Engineer: A tyrosine sits on a loop of our target, the flagellar motor protein MotS from Bacillaceae, and a 71-residue minibinder is modelled against the surface around it.

The target sequence is: MQPDQTSIEKKNISPSDTKKQEDQQDQLLKKVNTYIKDNHLKAQMTAKRDERGVVLVLQEAVLFDTGEAKVLKNAETLLHQIAVLLQTIPNDIQVEGHTDSRNISTYRYPSNWELSAARASGVIQYFTSKEKLPSKRFIAVGYADTKPVKDNKTNEHMKENRRVEIVIKKSKTTSSHHHHHH

The starting binder is: MSPELKKELDEIIAAAEKLEETGDFESFFKAGDDLYKKMQREADKGNTVSPEEFEALAEAMKKGRELEKAR

Backbone model:
């Protein structure tokens, strides 16, 4: 007797698992947006949903001085509030650094690659060292200027590109069966 | 960019050319870092700082790093 369908099939997720995952992501986005509203965070960050999961977007100036990757002291209140949210969910977290198209070269950050990676790791260091979130939940990514949200033709667009994205990754299907409630 | 910032950029480029001779690495890198921040703030105010000007500073700083590694 052969165990069945799943041992031979490709790694595709079934249609019902896809719908369940989409519903979970919609509920998570709603939870995050409610949290942002209730804690008066709209001036400091926004949330969106895409194929990666639910994404928190913070502009550079909220977190860092120009050309630096050290989290500002006055940004720690915001990061604390984000950590409180992250403690209420089990999701793994990817922190992404992003720059505009202008070349940086400071002594400590020779290119947009080093700056963006250091910014992502600096945010994670705050979460793990100060907020004691488990380190294994986190991945740091530096994208330099390769993932713009706007063209780099105006100062306003470049400011939107200089950002950190905190990706609340989609949950993996865990011990659940293929069946689920309606 | 402003004539003052253009002068600072020219000075950094010239300083990079003399670094092997002068050995003033700490002051060179501090000046370059400070100039980058000024250029970024000027651009953020809406004043034009061209991609070429940012690249020129990056090249001078790269030269400084290469010389520092070689000493």
């Amino acid at each position: 007797m052969q165990p069945d369908q799943t041992s031979i099939e490709k790694k595709n997720i079934s249609p019902s698992d896809t719908k369940k995952q989409e519903d979970q992501q919609d509920q998570l986005l709603k939870k995050v947006n409610t949290y942002i509203k209730d804690n008066h965070l709209k001036a400091q960050m926004t949330a969106k949903r895409d194929e990666r999961g639910v994404v928190l977007v913070l502009q550079e100036a909220v977190l860092f001085d120009t050309g630096e990757a050290k989290v500002l002291k006055n940004a720690e209140t915001l990061l604390h509030q984000i950590a409180v949210l992250l403690q209420t969910i089990p999701n793994d977290i990817q922190v992404e650094g992003h720059t505009d198209s202008r070349n940086i070269s400071t002594y400590r950050y020779p290119s947009n690659w080093e700056l963006s990676a250091a910014r992502a790791s600096g945010v994670i260091q705050y979460f793990t060292s100060k907020e004691k979130l488990p380190s294994k939940r986190f991945i740091a990514v530096g994208y330099a200027d390769t993932k713009p949200v706007k063209d780099n033709k105006t100062n306003e667009h470049m400011k939107e590109n200089r950002r950190v994205e905190i990706v609340i990754k989609k949950s993996k299907t865990t011990s659940s069966h293929h069946h689920h409630h309606h | 960019m402003s004539p003052e910032l253009k002068k600072e950029l020219d000075e950094i480029i010239a300083a990079a050319e003399k670094l092997e001779e002068t050995g003033d690495f700490e002051s060179f890198f501090k000046a370059g870092d400070d100039l980058y921040k000024k250029m970024q703030r000027e651009a953020d105010k809406g004043n034009t700082v061209s991609p070429e000007e940012f690249e020129a500073l990056a090249e001078a700083m790269k030269k400084g790093r290469e010389l520092e590694k070689a000493r």

Analyst: Every structure and every change in binding here comes from a computer's assessment of predicted interfaces, with nothing measured. Each round compares one binder mutation with the reference, meaning the best design so far.

Engineer: Does p.Met61Ser leave the binder holding the target better or worse than the starting design?

Analyst: Worse, by the prediction. Binder Met61, on helix 3, lies against target Ser105 and Thr106, whereas the much shorter serine only grazes Ser105. Elsewhere, binder Glu68 loses its hold on target Tyr107, and binder Asp44 loses its salt bridge to target Arg102. Methionine's length probably helps seat the helix against this loop, and it stays.

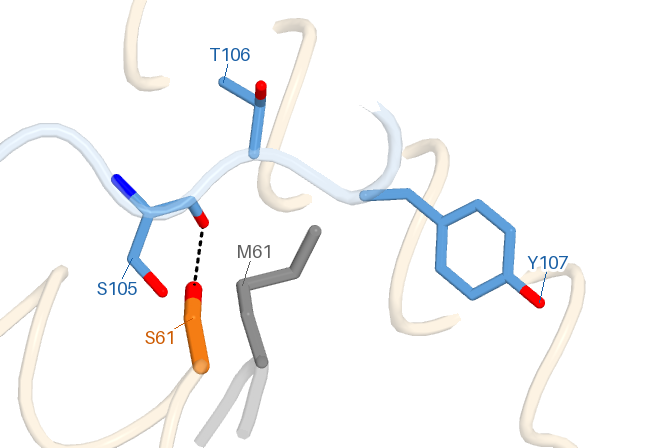
The p.Met61Ser site, with the old side chain in gray, the new one in orange, and target Ser105, Thr106 and Tyr107 in blue. Each close-up shows one of several predicted models, with close polar atoms joined by dashes; some don't hold up in repeat predictions, and the text doesn't count them.

Engineer: For binding, is p.Glu55Asp an upgrade or a downgrade?

Analyst: A predicted upgrade. At this helix 3 position, both acids hydrogen bond to target Asn103. The only other difference is that binder Lys37 stops resting against target Glu68, though their salt bridge remains. Aspartate is one carbon shorter and may make the same bond with less flexibility to give up, but the contacts don't really explain the gain. This variant becomes the reference.

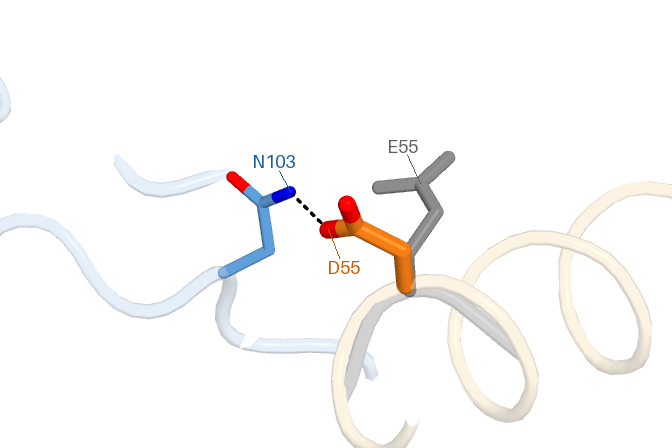
The p.Glu55Asp site with target Asn103.

Engineer: Is p.Gln40Asp tolerated without loss of affinity?

Analyst: Yes, with predicted affinity about unchanged. Binder Gln40, on helix 2, rests against target Thr66. Aspartate keeps that contact and adds a hydrogen bond to Thr66 and a salt bridge to target Arg102. However, it also brings its negative charge near target Glu60, and binder Asp44 loses its own bridge to Arg102. The gains and costs plausibly cancel, so the reference is unchanged.

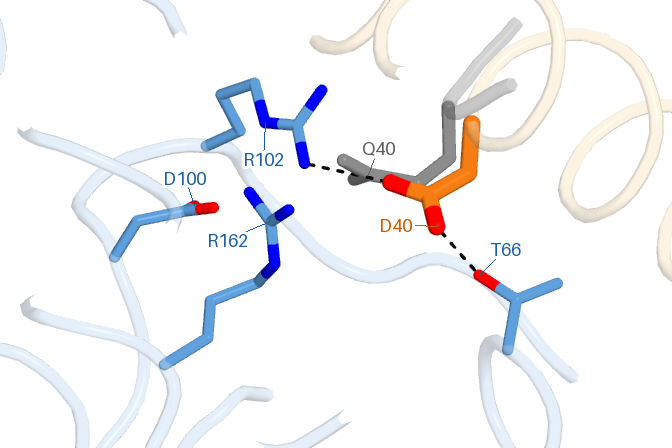
The p.Gln40Asp site with target Thr66, Asp100, Arg102 and Arg162.

Engineer: Tell me whether p.Arg65Ala binds better or worse than the reference.

Analyst: Far worse, as modelled. From helix 3, binder Arg65 hydrogen bonds to the backbone of target Thr106 and lies along target Tyr107 and Pro110. Arginine suits such a spot because it has a long stem to lay against rings and a tip that donates hydrogen bonds. Alanine offers neither and makes no lasting contact with the target, which likely explains the drop. Arginine stays.

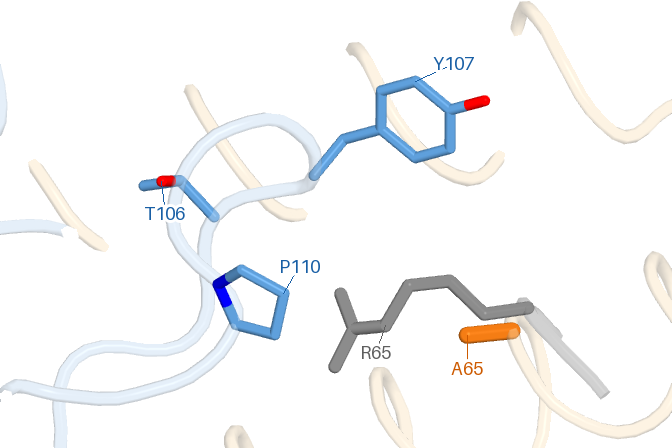
The p.Arg65Ala site with target Thr106, Tyr107 and Pro110.

Engineer: Is the p.Ala43Phe variant an upgrade or a downgrade?

Analyst: Neither; the prediction is a sideways move. Binder Ala43, on helix 2, has a backbone hydrogen bond with target Asn155. Phenylalanine keeps it and sets its ring against target Arg102, Asn155 and Met158. Meanwhile, Arg102 gains a hydrogen bond from binder Gln40 and loses the salt bridge from binder Asp44. There seems to be room for a ring here, with no net benefit, and it isn't carried forward.

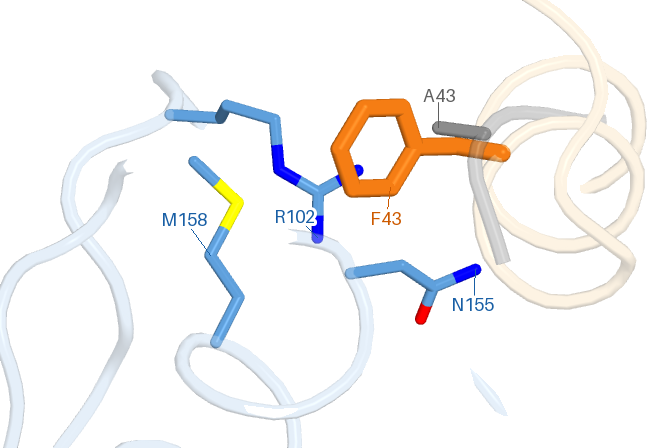
The p.Ala43Phe site with target Arg102, Asn155 and Met158.

Engineer: Can the binder take p.Phe29Tyr without losing affinity?

Analyst: No, computed affinity falls. Binder Phe29, on helix 2, sits against target Tyr107, and tyrosine does too. What disappears is binder Glu68's hydrogen bond and close contact with that same target residue. My inference is that the added hydroxyl disturbs how the binder surrounds Tyr107. The reference keeps phenylalanine.

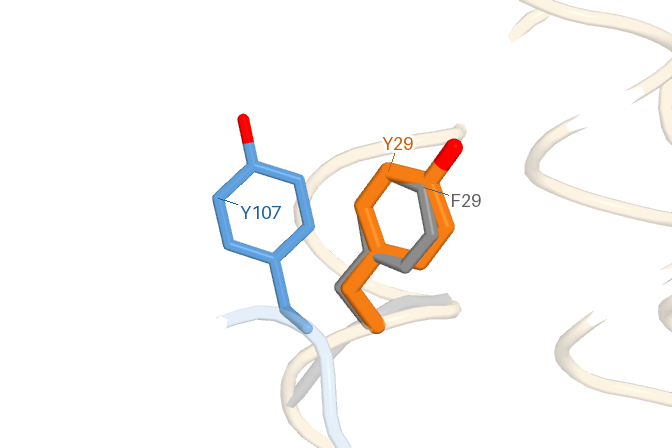
The p.Phe29Tyr site with target Tyr107.

Engineer: Tell me whether p.Lys37Glu leaves the binder gripping the target more or less tightly than the reference.

Analyst: Far less tightly, in the prediction. Binder Lys37, on helix 2, touches target Thr66 and forms a salt bridge with target Glu68. The glutamate variant can't be placed reliably on the target, so its contacts are unknown. Reversing the charge would put one acid opposite another, making repulsion a reasonable guess. The mutation is dropped.

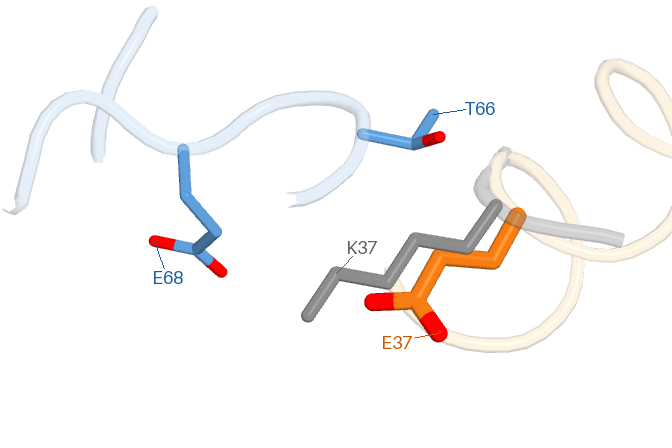
The p.Lys37Glu site with target Thr66 and Glu68.

Engineer: Would you call p.Phe29Val an upgrade or a downgrade?

Analyst: A large downgrade in modelled binding. Valine still reaches target Tyr107, while binder Met61 loses contact with target Thr106. A small branched side chain probably can't match the broad face that phenylalanine presents to another ring. Together with the tyrosine round, this suggests a preference for a plain aromatic ring, so binder Phe29 stays.

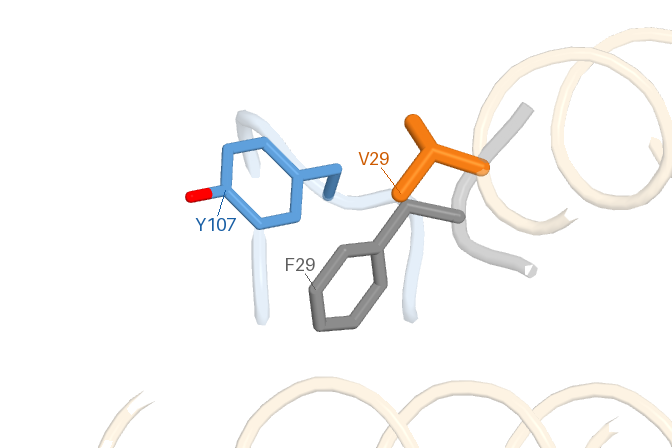
The p.Phe29Val site with target Tyr107.

Engineer: Is affinity preserved with p.Lys37Tyr?

Analyst: No, a large loss is predicted. Tyrosine hydrogen bonds to target Glu68 and leans on target Gly67 and Thr106, but lysine's salt bridge and Thr66 contact are gone. Binder Arg65 also loses its bond to the Thr106 backbone, and binder Asp44 parts from target Lys159. Both replacements for Lys37 remove a positive charge facing an acid, so that charge probably matters. Lysine is kept.

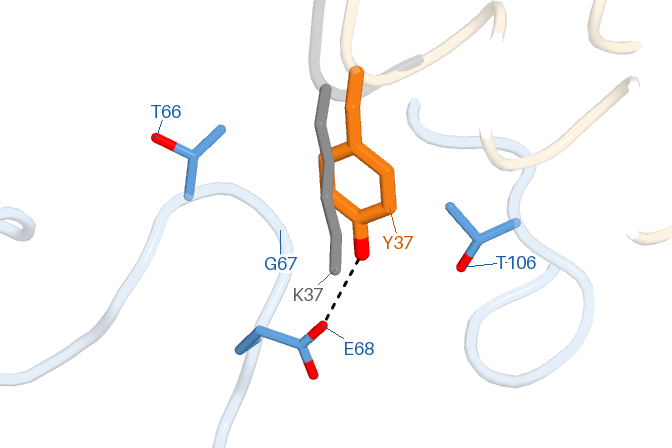
The p.Lys37Tyr site with target Thr66, Gly67, Glu68 and Thr106.

Engineer: With p.Arg65Val, does the binder hold the target better or worse than the reference?

Analyst: Binding is expected to be far worse. No trustworthy bound arrangement emerges, so I can't describe valine's contacts. Like alanine, it lacks the reach and the side-chain donors that arginine brings to target Thr106, Tyr107 and Pro110. A little more nonpolar bulk appears to be no substitute, and the reference stands.

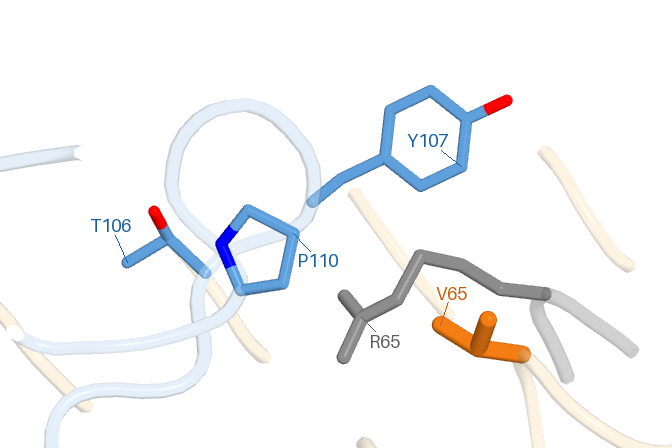
The p.Arg65Val site with target Thr106, Tyr107 and Pro110.

Engineer: Is p.Glu68Arg, at the binder's own position 68, an upgrade or a downgrade?

Analyst: A downgrade, as computed. This helix 3 glutamate both hydrogen bonds to target Tyr107 and nestles against it. Arginine keeps a hydrogen bond but loses the close fit. That suggests the fit counts as well as the bond, although the reversed charge could also contribute. Glutamate stays.

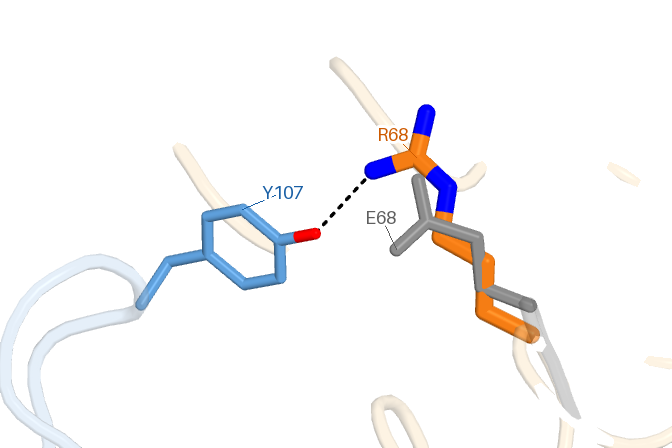
The binder's p.Glu68Arg site with target Tyr107.

Engineer: Is p.Gln40Ala tolerated without loss of affinity?

Analyst: Yes, and predicted affinity even improves. Where glutamine presses against target Thr66, alanine only brushes Thr66 and Arg102, and the neighbouring binder Arg41 now settles against Thr66. Trimming the side chain may let helix 2 sit more comfortably. Aspartate is also shorter than glutamine, but its charge may offset any such benefit. The new reference carries p.Gln40Ala along with p.Glu55Asp.

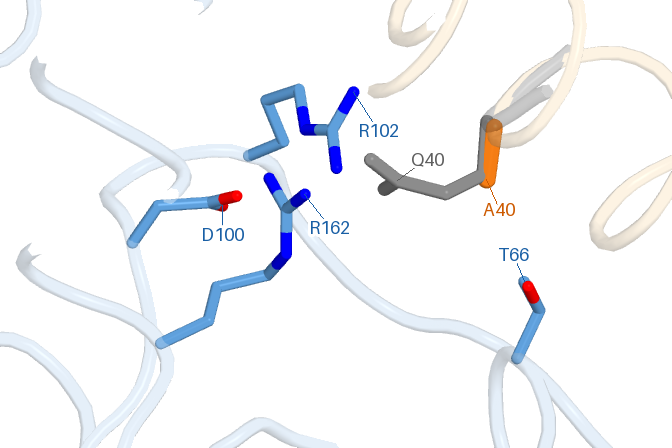
The p.Gln40Ala site with target Thr66, Asp100, Arg102 and Arg162.

Engineer: Does the p.Phe54Ala variant bind the target better or worse than that reference?

Analyst: Far worse, the prediction says. Binder Phe54, on helix 3, lies against target Arg102, whose flat charged group is a good partner for an aromatic ring. Alanine contacts target Ile104 instead. Binder Arg41 also loses its contact with target Thr66 and a salt bridge to target Asp65, and binder Asp44 loses its bridge to Arg102. The ring may hold this whole region in position, and it is retained.

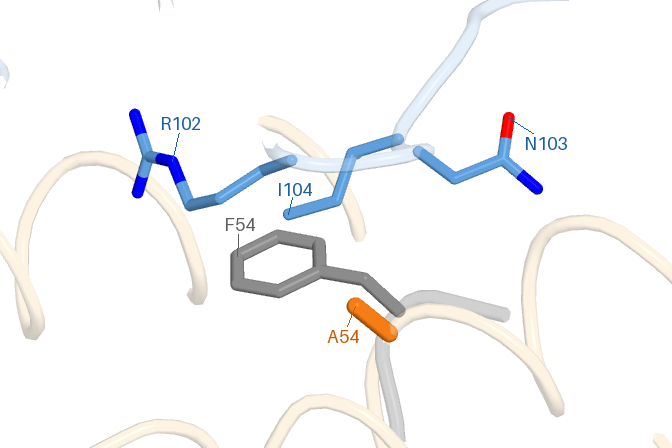
The p.Phe54Ala site with target Arg102, Asn103 and Ile104.

Engineer: For binding to the target, is p.Leu57Tyr an upgrade or a downgrade?

Analyst: A modelled upgrade. Binder Leu57, on helix 3, hardly reaches target Ser105. Tyrosine lies against it and hydrogen bonds to the backbone of both Ser105 and Thr106, which leucine's side chain cannot do. Binder Arg65 gains a bond to the Ser105 backbone, binder Ala40 a backbone bond with target Arg102, and binder Tyr36 a contact with target Gly67.

In exchange, binder Met61 leaves Thr106 and binder Asp44 loses its bridge to Arg102. The gain probably comes from giving the loop's exposed backbone new partners. This mutation joins the reference.

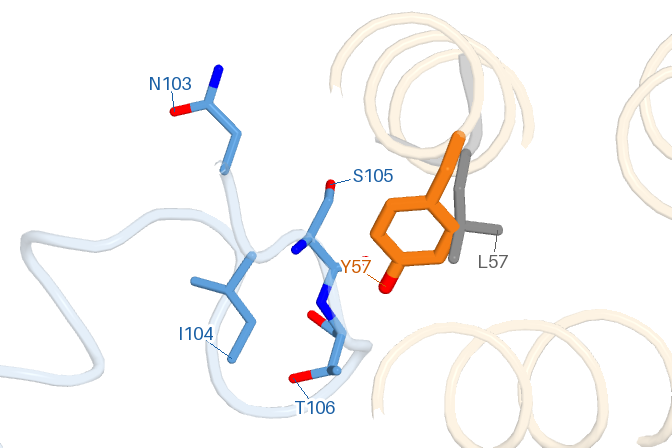
The p.Leu57Tyr site with target Asn103, Ile104, Ser105 and Thr106.

Engineer: Does the binder tolerate p.Lys62Arg without losing affinity?

Analyst: Yes, with expected affinity about the same. Either side chain at this helix 3 position only skims target Ser105. Swapping one long positive residue for another at the rim of the interface seems to matter little, so lysine stays.

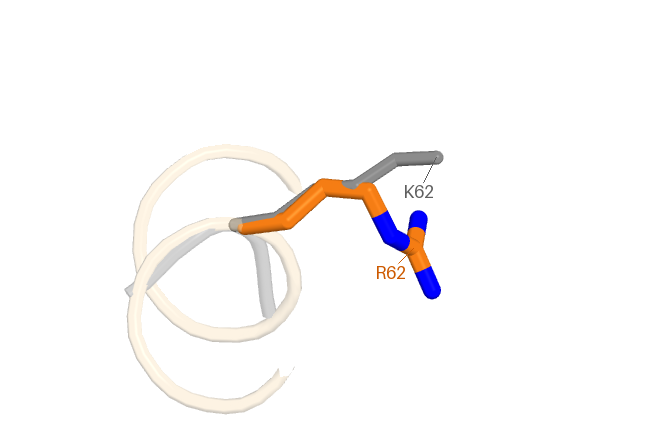
The p.Lys62Arg site, with no target residue near enough to be drawn.

Engineer: Which design comes out best overall?

Analyst: The one combining p.Gln40Ala, p.Glu55Asp and p.Leu57Tyr. It is predicted to bind far better than the start, and its interface is modelled with confidence.

Its sequence is: MSPELKKELDEIIAAAEKLEETGDFESFFKAGDDLYKKMAREADKGNTVSPEEFDAYAEAMKKGRELEKAR

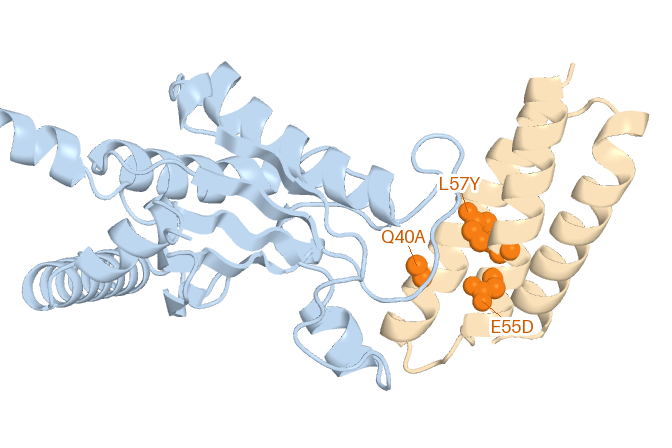
The whole final complex, with the target in pale blue, the binder in pale orange, and the side chains that differ from the start as orange spheres.

Engineer: So what does this target want from a binder?

Analyst: The predictions favor a close fit to the target loop from Arg102 to Pro110. Around target Tyr107, that means a plain aromatic ring at binder position 29 and glutamate at 68. Along target Ser105 and Thr106, it means tyrosine at binder 57 and arginine at 65, both long enough to hydrogen bond to the backbone, with methionine's bulk at 61. Binder Phe54 supplies a ring for target Arg102, and the shorter acid at binder 55 suits target Asn103.

At the other loop, they favor a positive charge at binder 37 opposite target Glu68, and a small, uncharged residue at binder 40 near target Thr66. Extra bulk at binder 43 or arginine at 62 brings no predicted gain, and binder Asp44's salt bridge to target Arg102 looks dispensable. The changes they disfavor are shrinking binder residues 29, 54, 61 or 65, adding a hydroxyl at 29, removing the positive charge at 37, and replacing the acid at 68 with arginine.